# An antibody Fv against an OmpA-like protein from Sphingobium fontiphilum

The antibody covers a mixed surface of loops and helices on its target, an OmpA-like domain-containing protein from Sphingobium fontiphilum. Aromatic and aliphatic side chains lie there among exposed backbone groups and a few charges.

Target sequence: MHRRPIFALVMLWATMTSPAAAMSVNFGPVYVRFEGEAGTPADQAAVANLIIAIMSMFPDDNATICSIPSSSKEGAKRRAIVRDLLIAGHIAPSRLETIEFCKESWMSGKDPKGSVMVILNWLKSD

Starting Fv: VH: EVQLQQSGAELVKPGASVKLSCTASGFTLARYLIHWVKQRPEQGLEWIGRILAAVDYIKYDPKFQGKATITADTSSNAAYLQLSSLTSEDTAVYFCARASRGFDYWGQGTLVTVSS VL: DIVLTQSPASLAVSLGQRATISCRASESLDLNGVDQLHWYQQKPGQPPKLLIYRASKLASGIPTRFSGSGSRTDFTLTINPVEADDVATYYCQQDFFVPLAFGGGTKLEIK

Folding the sequences together gives this model.
Amino acid sequence: MHRRPIFALVMLWATMTSPAAAMSVNFGPVYVRFEGEAGTPADQAAVANLIIAIMSMFPDDNATICSIPSSSKEGAKRRAIVRDLLIAGHIAPSRLETIEFCKESWMSGKDPKGSVMVILNWLKSD
Amino acid sequence: EVQLQQSGAELVKPGASVKLSCTASGFTLARYLIHWVKQRPEQGLEWIGRILAAVDYIKYDPKFQGKATITADTSSNAAYLQLSSLTSEDTAVYFCARASRGFDYWGQGTLVTVSS
Amino acid sequence: DIVLTQSPASLAVSLGQRATISCRASESLDLNGVDQLHWYQQKPGQPPKLLIYRASKLASGIPTRFSGSGSRTDFTLTINPVEADDVATYYCQQDFFVPLAFGGGTKLEIK
């Protein structure tokens, strides 16, 4: 299977003023909320647009989409909504990793109830 | 050549405010995470916060909420750290740093001295 | 908040010998198989300088006598062989969770 080196992709992205190398970036958790006052579809779209903007600036970064563990059975549906919003914003599906539950070490105990967490991460093959 | 040039030393009185600058050359500041780090005399490093100016993303350590304000001006390719209600605990060197693969470039630091 | 505990606080090593510095994180720094732990060198009156990123990757322009190892919560910076220019304070740093954190530092001296 083929793999383009980062330098070839840098040539492609010259007009976008892309960073020269993959970034070790941890923006912390970004939450897409589905409950409460900030859980409207408009609020979900606004947060997704922020994620899209960041991912477009750092084209080598992947995002991890995961649910806060809960008794709700809505997790998979909510993760799919977030994934679909990012794809609609032209983020390549290959850049989106979905795991069912966020790792315990990623959570603060103050995570919004019923939310989907999105984390940007480094490209593994640096 | 990538560089971060910081503003000069400040001698200020308690209760005042100060605004420090960090000007980038050799790269577009707004497209990188720019961090601010505090180092009190003969002490370790303390993270204050960061900004990604192109998307108005700013995060602070809660300990600096209300003390520090991070801003940027894309037209001057610069980031700023404002410190308010200064006390002797704010006497330190303040660094800006660019993040990519770790904090790969640092400014030279700005000494802020708060004296009564 | 993630706490980084460095040990020892200081050490003295003979020229040509090996120095080993430990950094322990209160929680795992693994993000999808990549450890978000960096090492810096700081000499008096200077800003920190990046040595190692992502636990084990050598930063540009850094001599190969510097190396990083470890994963998850336990990390090591190794300097071998130690040279006179290595007199400095060394810091580990995590950028996985906000607030980002630095270790307390390790002063290296030549004995």

HC and LC denote the antibody's heavy and light chains, each numbered sequentially. Initially, HC loops cover target Val25, Phe27 and the region from Leu50 to Phe58, while LC loops reach target Trp106 and Ile119. Each trial modifies the incumbent, the best design so far. All structures and binding effects are computed and have not been tested experimentally.

## HC Leu52Phe

Built from the starting Fv, the HC Leu52Phe variant is predicted to be the stronger binder. In CDR-H2, leucine rests against target Phe27, Met57 and Phe58, and phenylalanine keeps the same partners. Its broader ring probably fills this aromatic and sulfur-containing patch more completely. The variant becomes the incumbent.

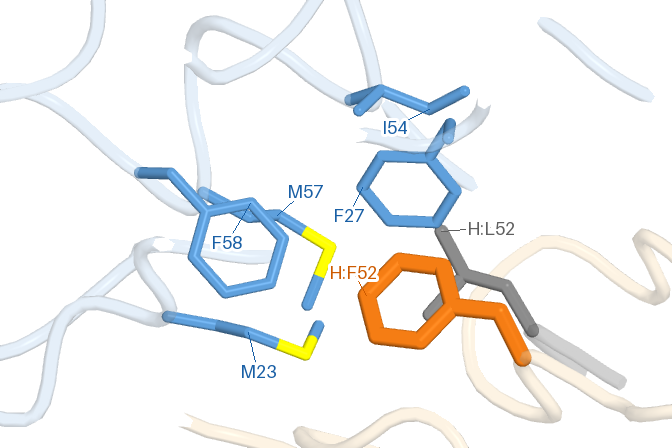
HC Leu52Phe is shown near target Phe27, Met57 and Phe58, with the old side chain gray, the new one orange and target residues blue. Dashes in these pictures mark polar contacts in a single prediction; some don't hold up in repeat predictions, and the text doesn't count them.

## LC Gln36Phe

Engineered into the incumbent, LC Gln36Phe greatly loosens predicted binding. The CDR-L1 glutamine only grazes target Asn26, and the variant cannot be placed reliably on the target. So light a contact does not explain the loss, although a rigid ring may not fit here. Glutamine stays.

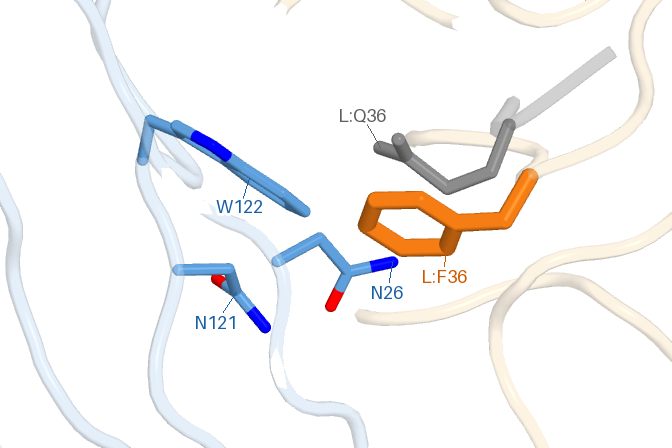
LC Gln36Phe is shown with target Asn26, Asn121 and Trp122.

## HC Arg31Tyr + HC Tyr32Ser + LC Ser28Thr + LC Asp95Tyr

These replacements together seem to hurt predicted binding severely. All the original residues make only glancing contacts: HC Arg31 with target residues including Met57 and Phe58, HC Tyr32 with target Ala21 and Met23, LC Ser28 with target Ser105, and LC Asp95 with target Asn26. No dependable complex emerges, and the cause cannot be traced to any one replacement. The set is discarded.

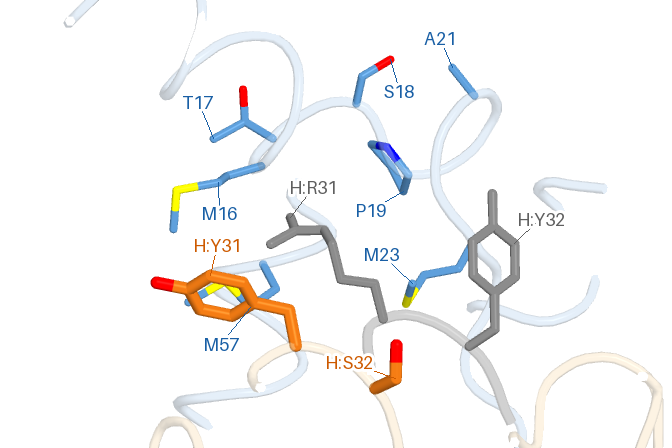
HC Arg31Tyr + HC Tyr32Ser are shown with target Pro19, Ala21, Met23 and Met57.

## LC Asp95Glu

LC Asp95Glu against the incumbent is roughly a tie in predicted binding. In CDR-L3, aspartate just brushes target Asn26, whereas the longer glutamate lies against it and forms a backbone hydrogen bond. Meanwhile, LC Arg54 loses its salt bridge to target Asp126, and LC Phe97 leaves target Trp106. Gains and losses may cancel, and the incumbent stands.

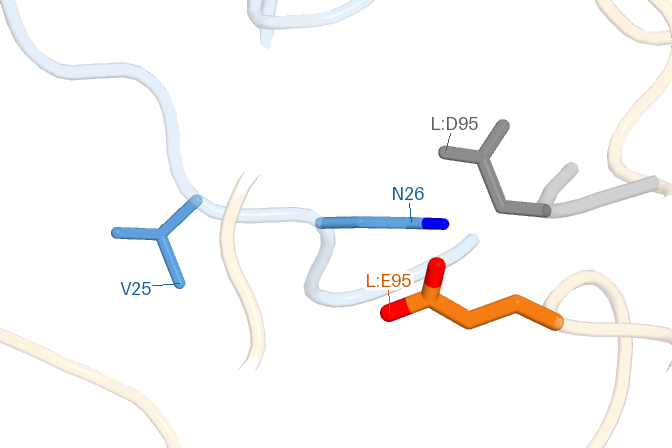
LC Asp95Glu is shown beside target Val25 and Asn26.

## LC Arg54Trp

The LC Arg54Trp variant is expected to bind far less tightly than the incumbent. This CDR-L2 arginine hydrogen-bonds to target Ser24 and pairs with target Asp126. Tryptophan is bulky and cannot supply the positive charge, which plausibly explains why no convincing binding mode is found. Arginine remains.

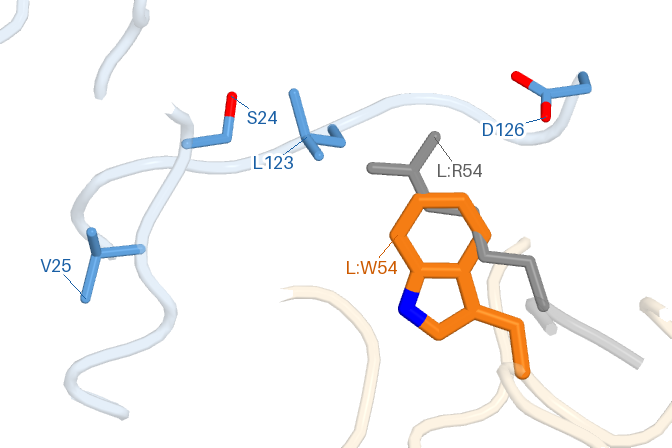
LC Arg54Trp is shown with target Ser24, Val25, Leu123 and Asp126.

## HC Leu33Ile + HC Tyr57Phe + LC Asp95Asn + LC Phe97Leu

Built from the incumbent, this variant is by far the weaker predicted binder. Beforehand, HC Leu33 contacts target Val25 and Phe27, and HC Tyr57 contacts target Phe27, Leu50 and Ile54. LC Asp95 skims target Asn26, while LC Phe97 lies on target Pro29, Ser105 and Trp106. The variant has no reliable placement. Modest changes in shape and polarity may add up, but their individual effects are unresolved, and the set is dropped.

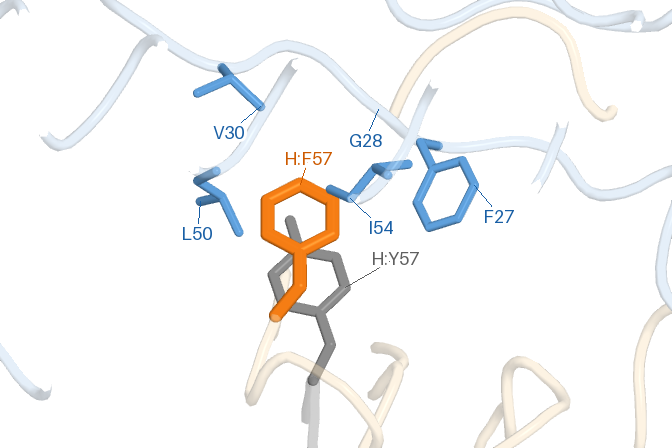
HC Tyr57Phe is shown among target Phe27, Val30, Leu50 and Ile54.

## LC Gln36Arg

Introducing LC Gln36Arg sharply weakens predicted binding. Glutamine's faint contact with target Asn26 gives way to a complex too uncertain to interpret. Since arginine and phenylalanine both fare badly, limited room is a likelier common explanation than charge. The incumbent is unchanged.

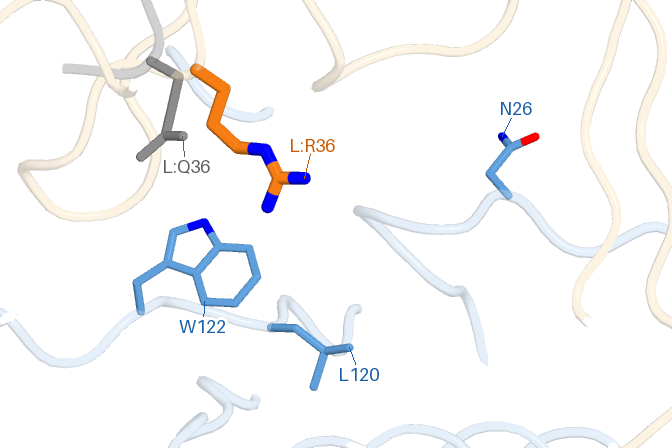
LC Gln36Arg is shown with target Asn26, Leu120 and Trp122.

## LC Leu31Phe + LC Asp95Glu + LC Phe96Arg + LC Phe97Leu

This combination appears to help predicted binding greatly, and the antibody shifts on the target. In CDR-L1, LC Phe31 keeps leucine's contacts with target Trp106, Ile119 and Trp122 and adds Pro29. In CDR-L3, LC Glu95 sits more fully against target Asn26. LC Arg96 trades phenylalanine's contact with target Trp106 for a hydrogen bond to the target Met107 backbone. LC Leu97 meets target Ser108, leaving phenylalanine's former partners Pro29, Ser105 and Trp106. The unchanged LC Asn32 gains a hydrogen bond to target Trp106.

The arrangement plausibly works by putting a ring in the hydrophobic cluster and a hydrogen-bond donor beside exposed backbone. No single replacement can take the credit: LC Asp95Glu alone is a tie, and LC Phe97Leu also occurs in a discarded set. All four pass into the new incumbent.

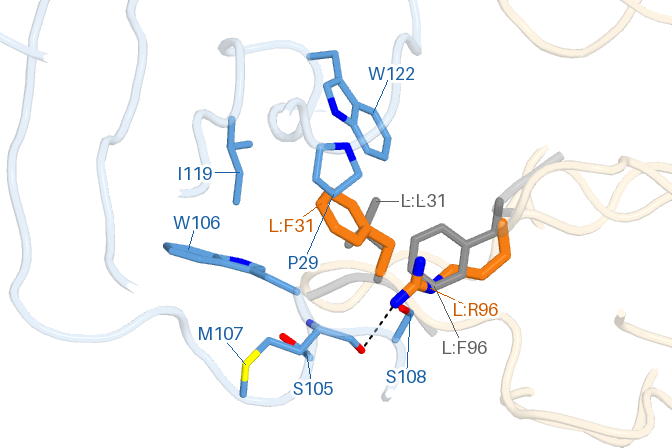
LC Leu31Phe + LC Phe96Arg are shown near target Pro29, Trp106, Met107 and Trp122, with the old binder laid onto the new pose.

## HC Tyr32Leu + HC Arg50Ser + HC Ala54Glu + LC Phe31Leu

Set against this variant, the incumbent holds a large advantage in predicted binding. HC Tyr32 has no persistent target contact, but HC Arg50 hydrogen-bonds to the target Phe27 backbone, HC Ala54 touches target Met57, and LC Phe31 occupies the cluster around target Trp106. No trustworthy complex is obtained. Shortening a donor, placing charge beside methionine or removing the ring could each contribute. None of the replacements is kept.

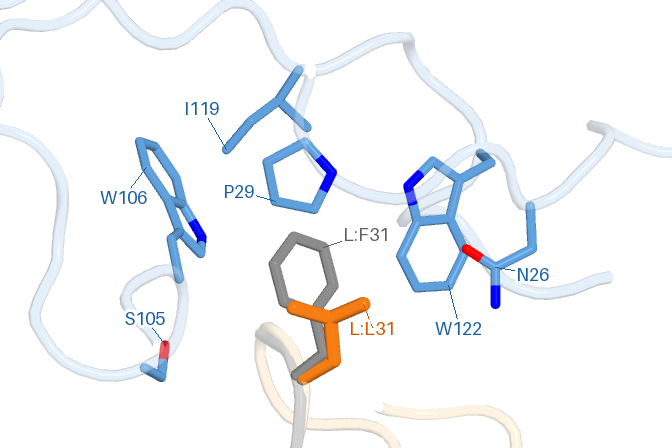
LC Phe31Leu is shown near target Pro29, Trp106, Ile119 and Trp122, with the variant laid onto the earlier design's pose.

## HC Tyr32Thr

The HC Tyr32Thr variant is predicted to bind more tightly than the incumbent. Neither residue makes a lasting target contact from this CDR-H1 position. Elsewhere, HC Leu33 gains contact with target Asn26 and LC Val34 with target Leu123, while HC Phe52 leaves target Ile54 and LC Gln36 loses a hydrogen bond to target Asn26. The benefit is presumably indirect, and these exchanges do not clearly explain it. Threonine is carried forward.

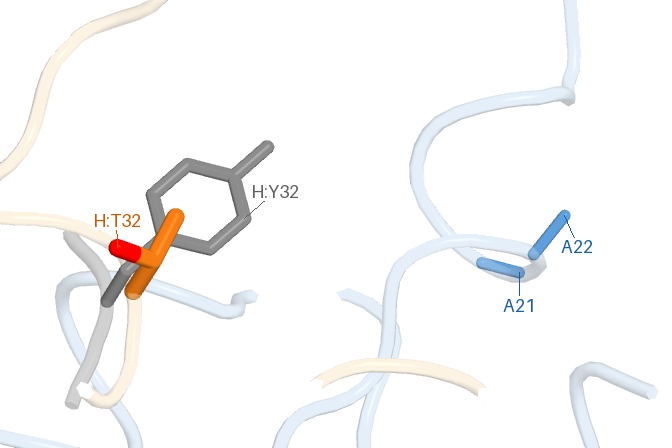
HC Tyr32Thr is shown with target Ala21 and Ala22.

## LC Asn32Trp

Derived from the incumbent, the LC Asn32Trp variant is the weaker binder in the model. The CDR-L1 asparagine rests on target Trp106, hydrogen-bonds to it and makes a backbone hydrogen bond with target Ser105. Tryptophan spreads across target Thr64, Trp106, Ile119, Asn121 and Leu123 but forms neither bond.

Other contacts appear, including a salt bridge from LC Glu27 to target Lys110. However, LC Phe31 leaves target Trp122, and LC Arg96 loses its bond to the target Ser105 backbone. The added bulk apparently disturbs more than it contributes, so asparagine stays.

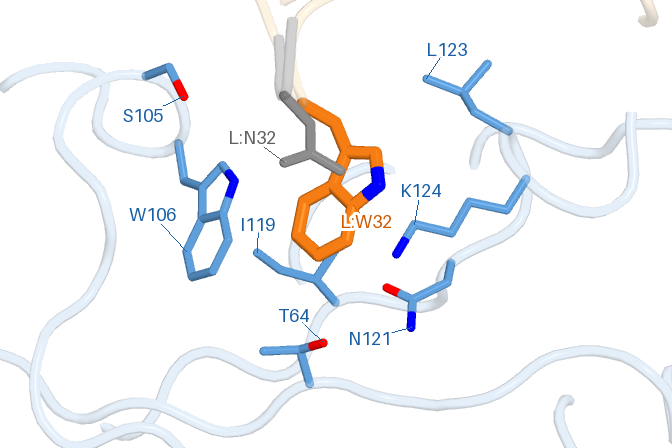
LC Asn32Trp is shown among target Thr64, Ser105, Trp106, Ile119 and Leu123.

## LC Lys57Arg

Placed in the incumbent, LC Lys57Arg leaves predicted binding about the same. The CDR-L2 lysine scarcely reaches target Asp126, whereas arginine forms a salt bridge with it. That carboxylate already pairs with HC Arg101 and LC Arg54 in the incumbent, so another partner may add little. Lysine is retained.

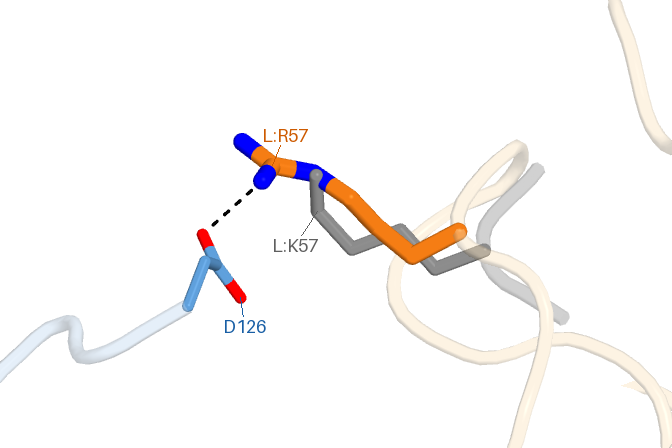
LC Lys57Arg is shown beside target Asp126.

## HC Ala30Thr + LC Phe31Met + LC Asn32Phe + LC Val34Ala

Together, these replacements seem to make little difference to predicted binding. HC Thr30 brushes target Met57, where alanine has no stable contact. LC Met31 keeps only target Trp106 from the former ring's partners. LC Phe32 gives up asparagine's hydrogen bonds but covers target Trp106 and Ile119 through Trp122, and LC Ala34 largely withdraws from target Leu123.

Elsewhere, HC Phe52 gains target Ile54, HC Tyr57 exchanges target Phe27 for Val30, and HC Arg31 loses its packing against target Met57. The ring at LC position 32 may compensate for the one removed next door. The incumbent stands.

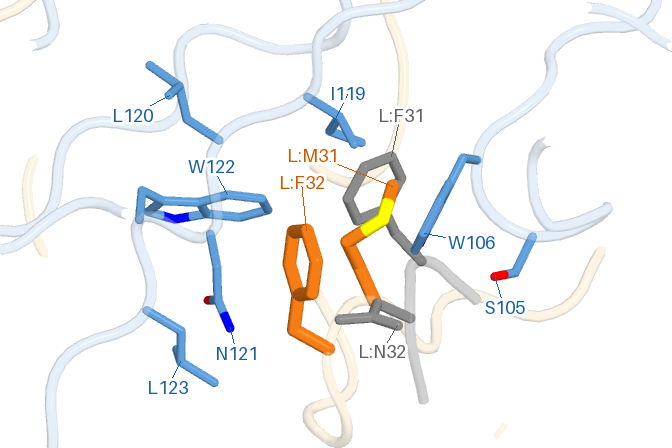
LC Asn32Phe + LC Phe31Met are shown near target Trp106, Ile119, Asn121 and Trp122.

## LC Arg96Val

Comparing LC Arg96Val with the incumbent gives the incumbent a wide lead in predicted binding. Arginine hydrogen-bonds to the backbone of target Ser105 and Met107, whereas the short, nonpolar valine makes no sustained contact. Also lost are the LC Asp1 salt bridge to target Lys110, the LC Asn32 backbone bond to target Ser105, and the HC Leu33 contact with target Asn26. Arginine thus appears to anchor a wider network, and it stays.

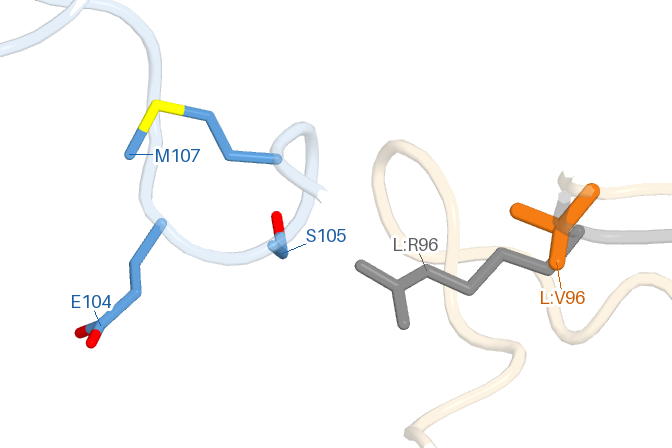
LC Arg96Val is shown with target Glu104, Ser105 and Met107.

## The resulting design and what the target favors

The best design carries HC Tyr32Thr + HC Leu52Phe + LC Leu31Phe + LC Asp95Glu + LC Phe96Arg + LC Phe97Leu. It is predicted to bind far better than the starting Fv, with a confidently modeled interface.

Final Fv: VH: EVQLQQSGAELVKPGASVKLSCTASGFTLARTLIHWVKQRPEQGLEWIGRIFAAVDYIKYDPKFQGKATITADTSSNAAYLQLSSLTSEDTAVYFCARASRGFDYWGQGTLVTVSS VL: DIVLTQSPASLAVSLGQRATISCRASESLDFNGVDQLHWYQQKPGQPPKLLIYRASKLASGIPTRFSGSGSRTDFTLTINPVEADDVATYYCQQERLVPLAFGGGTKLEIK

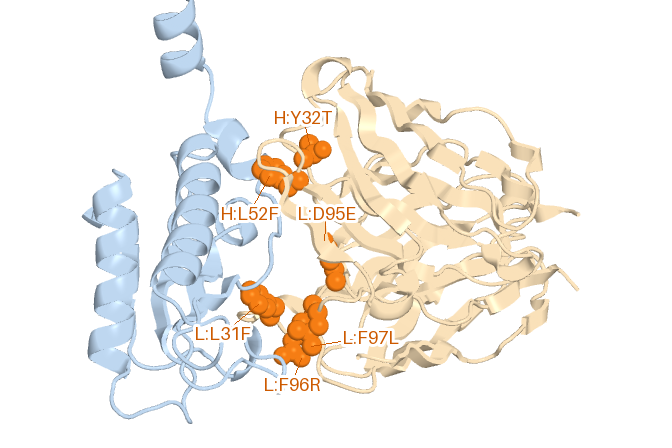
The whole final complex is shown with the target pale blue, the binder pale orange and side chains that differ from the start as orange spheres.

The predictions favor hydrophobic coverage of two target patches. Around target Phe27, Met57 and Phe58, phenylalanine is preferred to leucine at HC position 52, with HC Leu33 and Tyr57 nearby. Around target Trp106, Ile119 and Trp122, LC Phe31 supplies a ring, although a combination with the ring at LC position 32 does about as well.

The polar borders favor long, positively charged donors: LC Arg96 at the target Ser105 and Met107 backbone, and LC Arg54 at target Asp126. HC Arg31, Arg50 and Arg101 make similar contacts but are not tested individually. At HC position 32, threonine is preferred to tyrosine despite having no steady contact.

The predictions argue against valine at LC position 96, tryptophan at LC positions 32 and 54, and enlarging LC Gln36 to phenylalanine or arginine. Another salt bridge to target Asp126 offers no evident gain. Added contact appears most useful where it leaves the surrounding hydrogen bonds and charge pairs intact.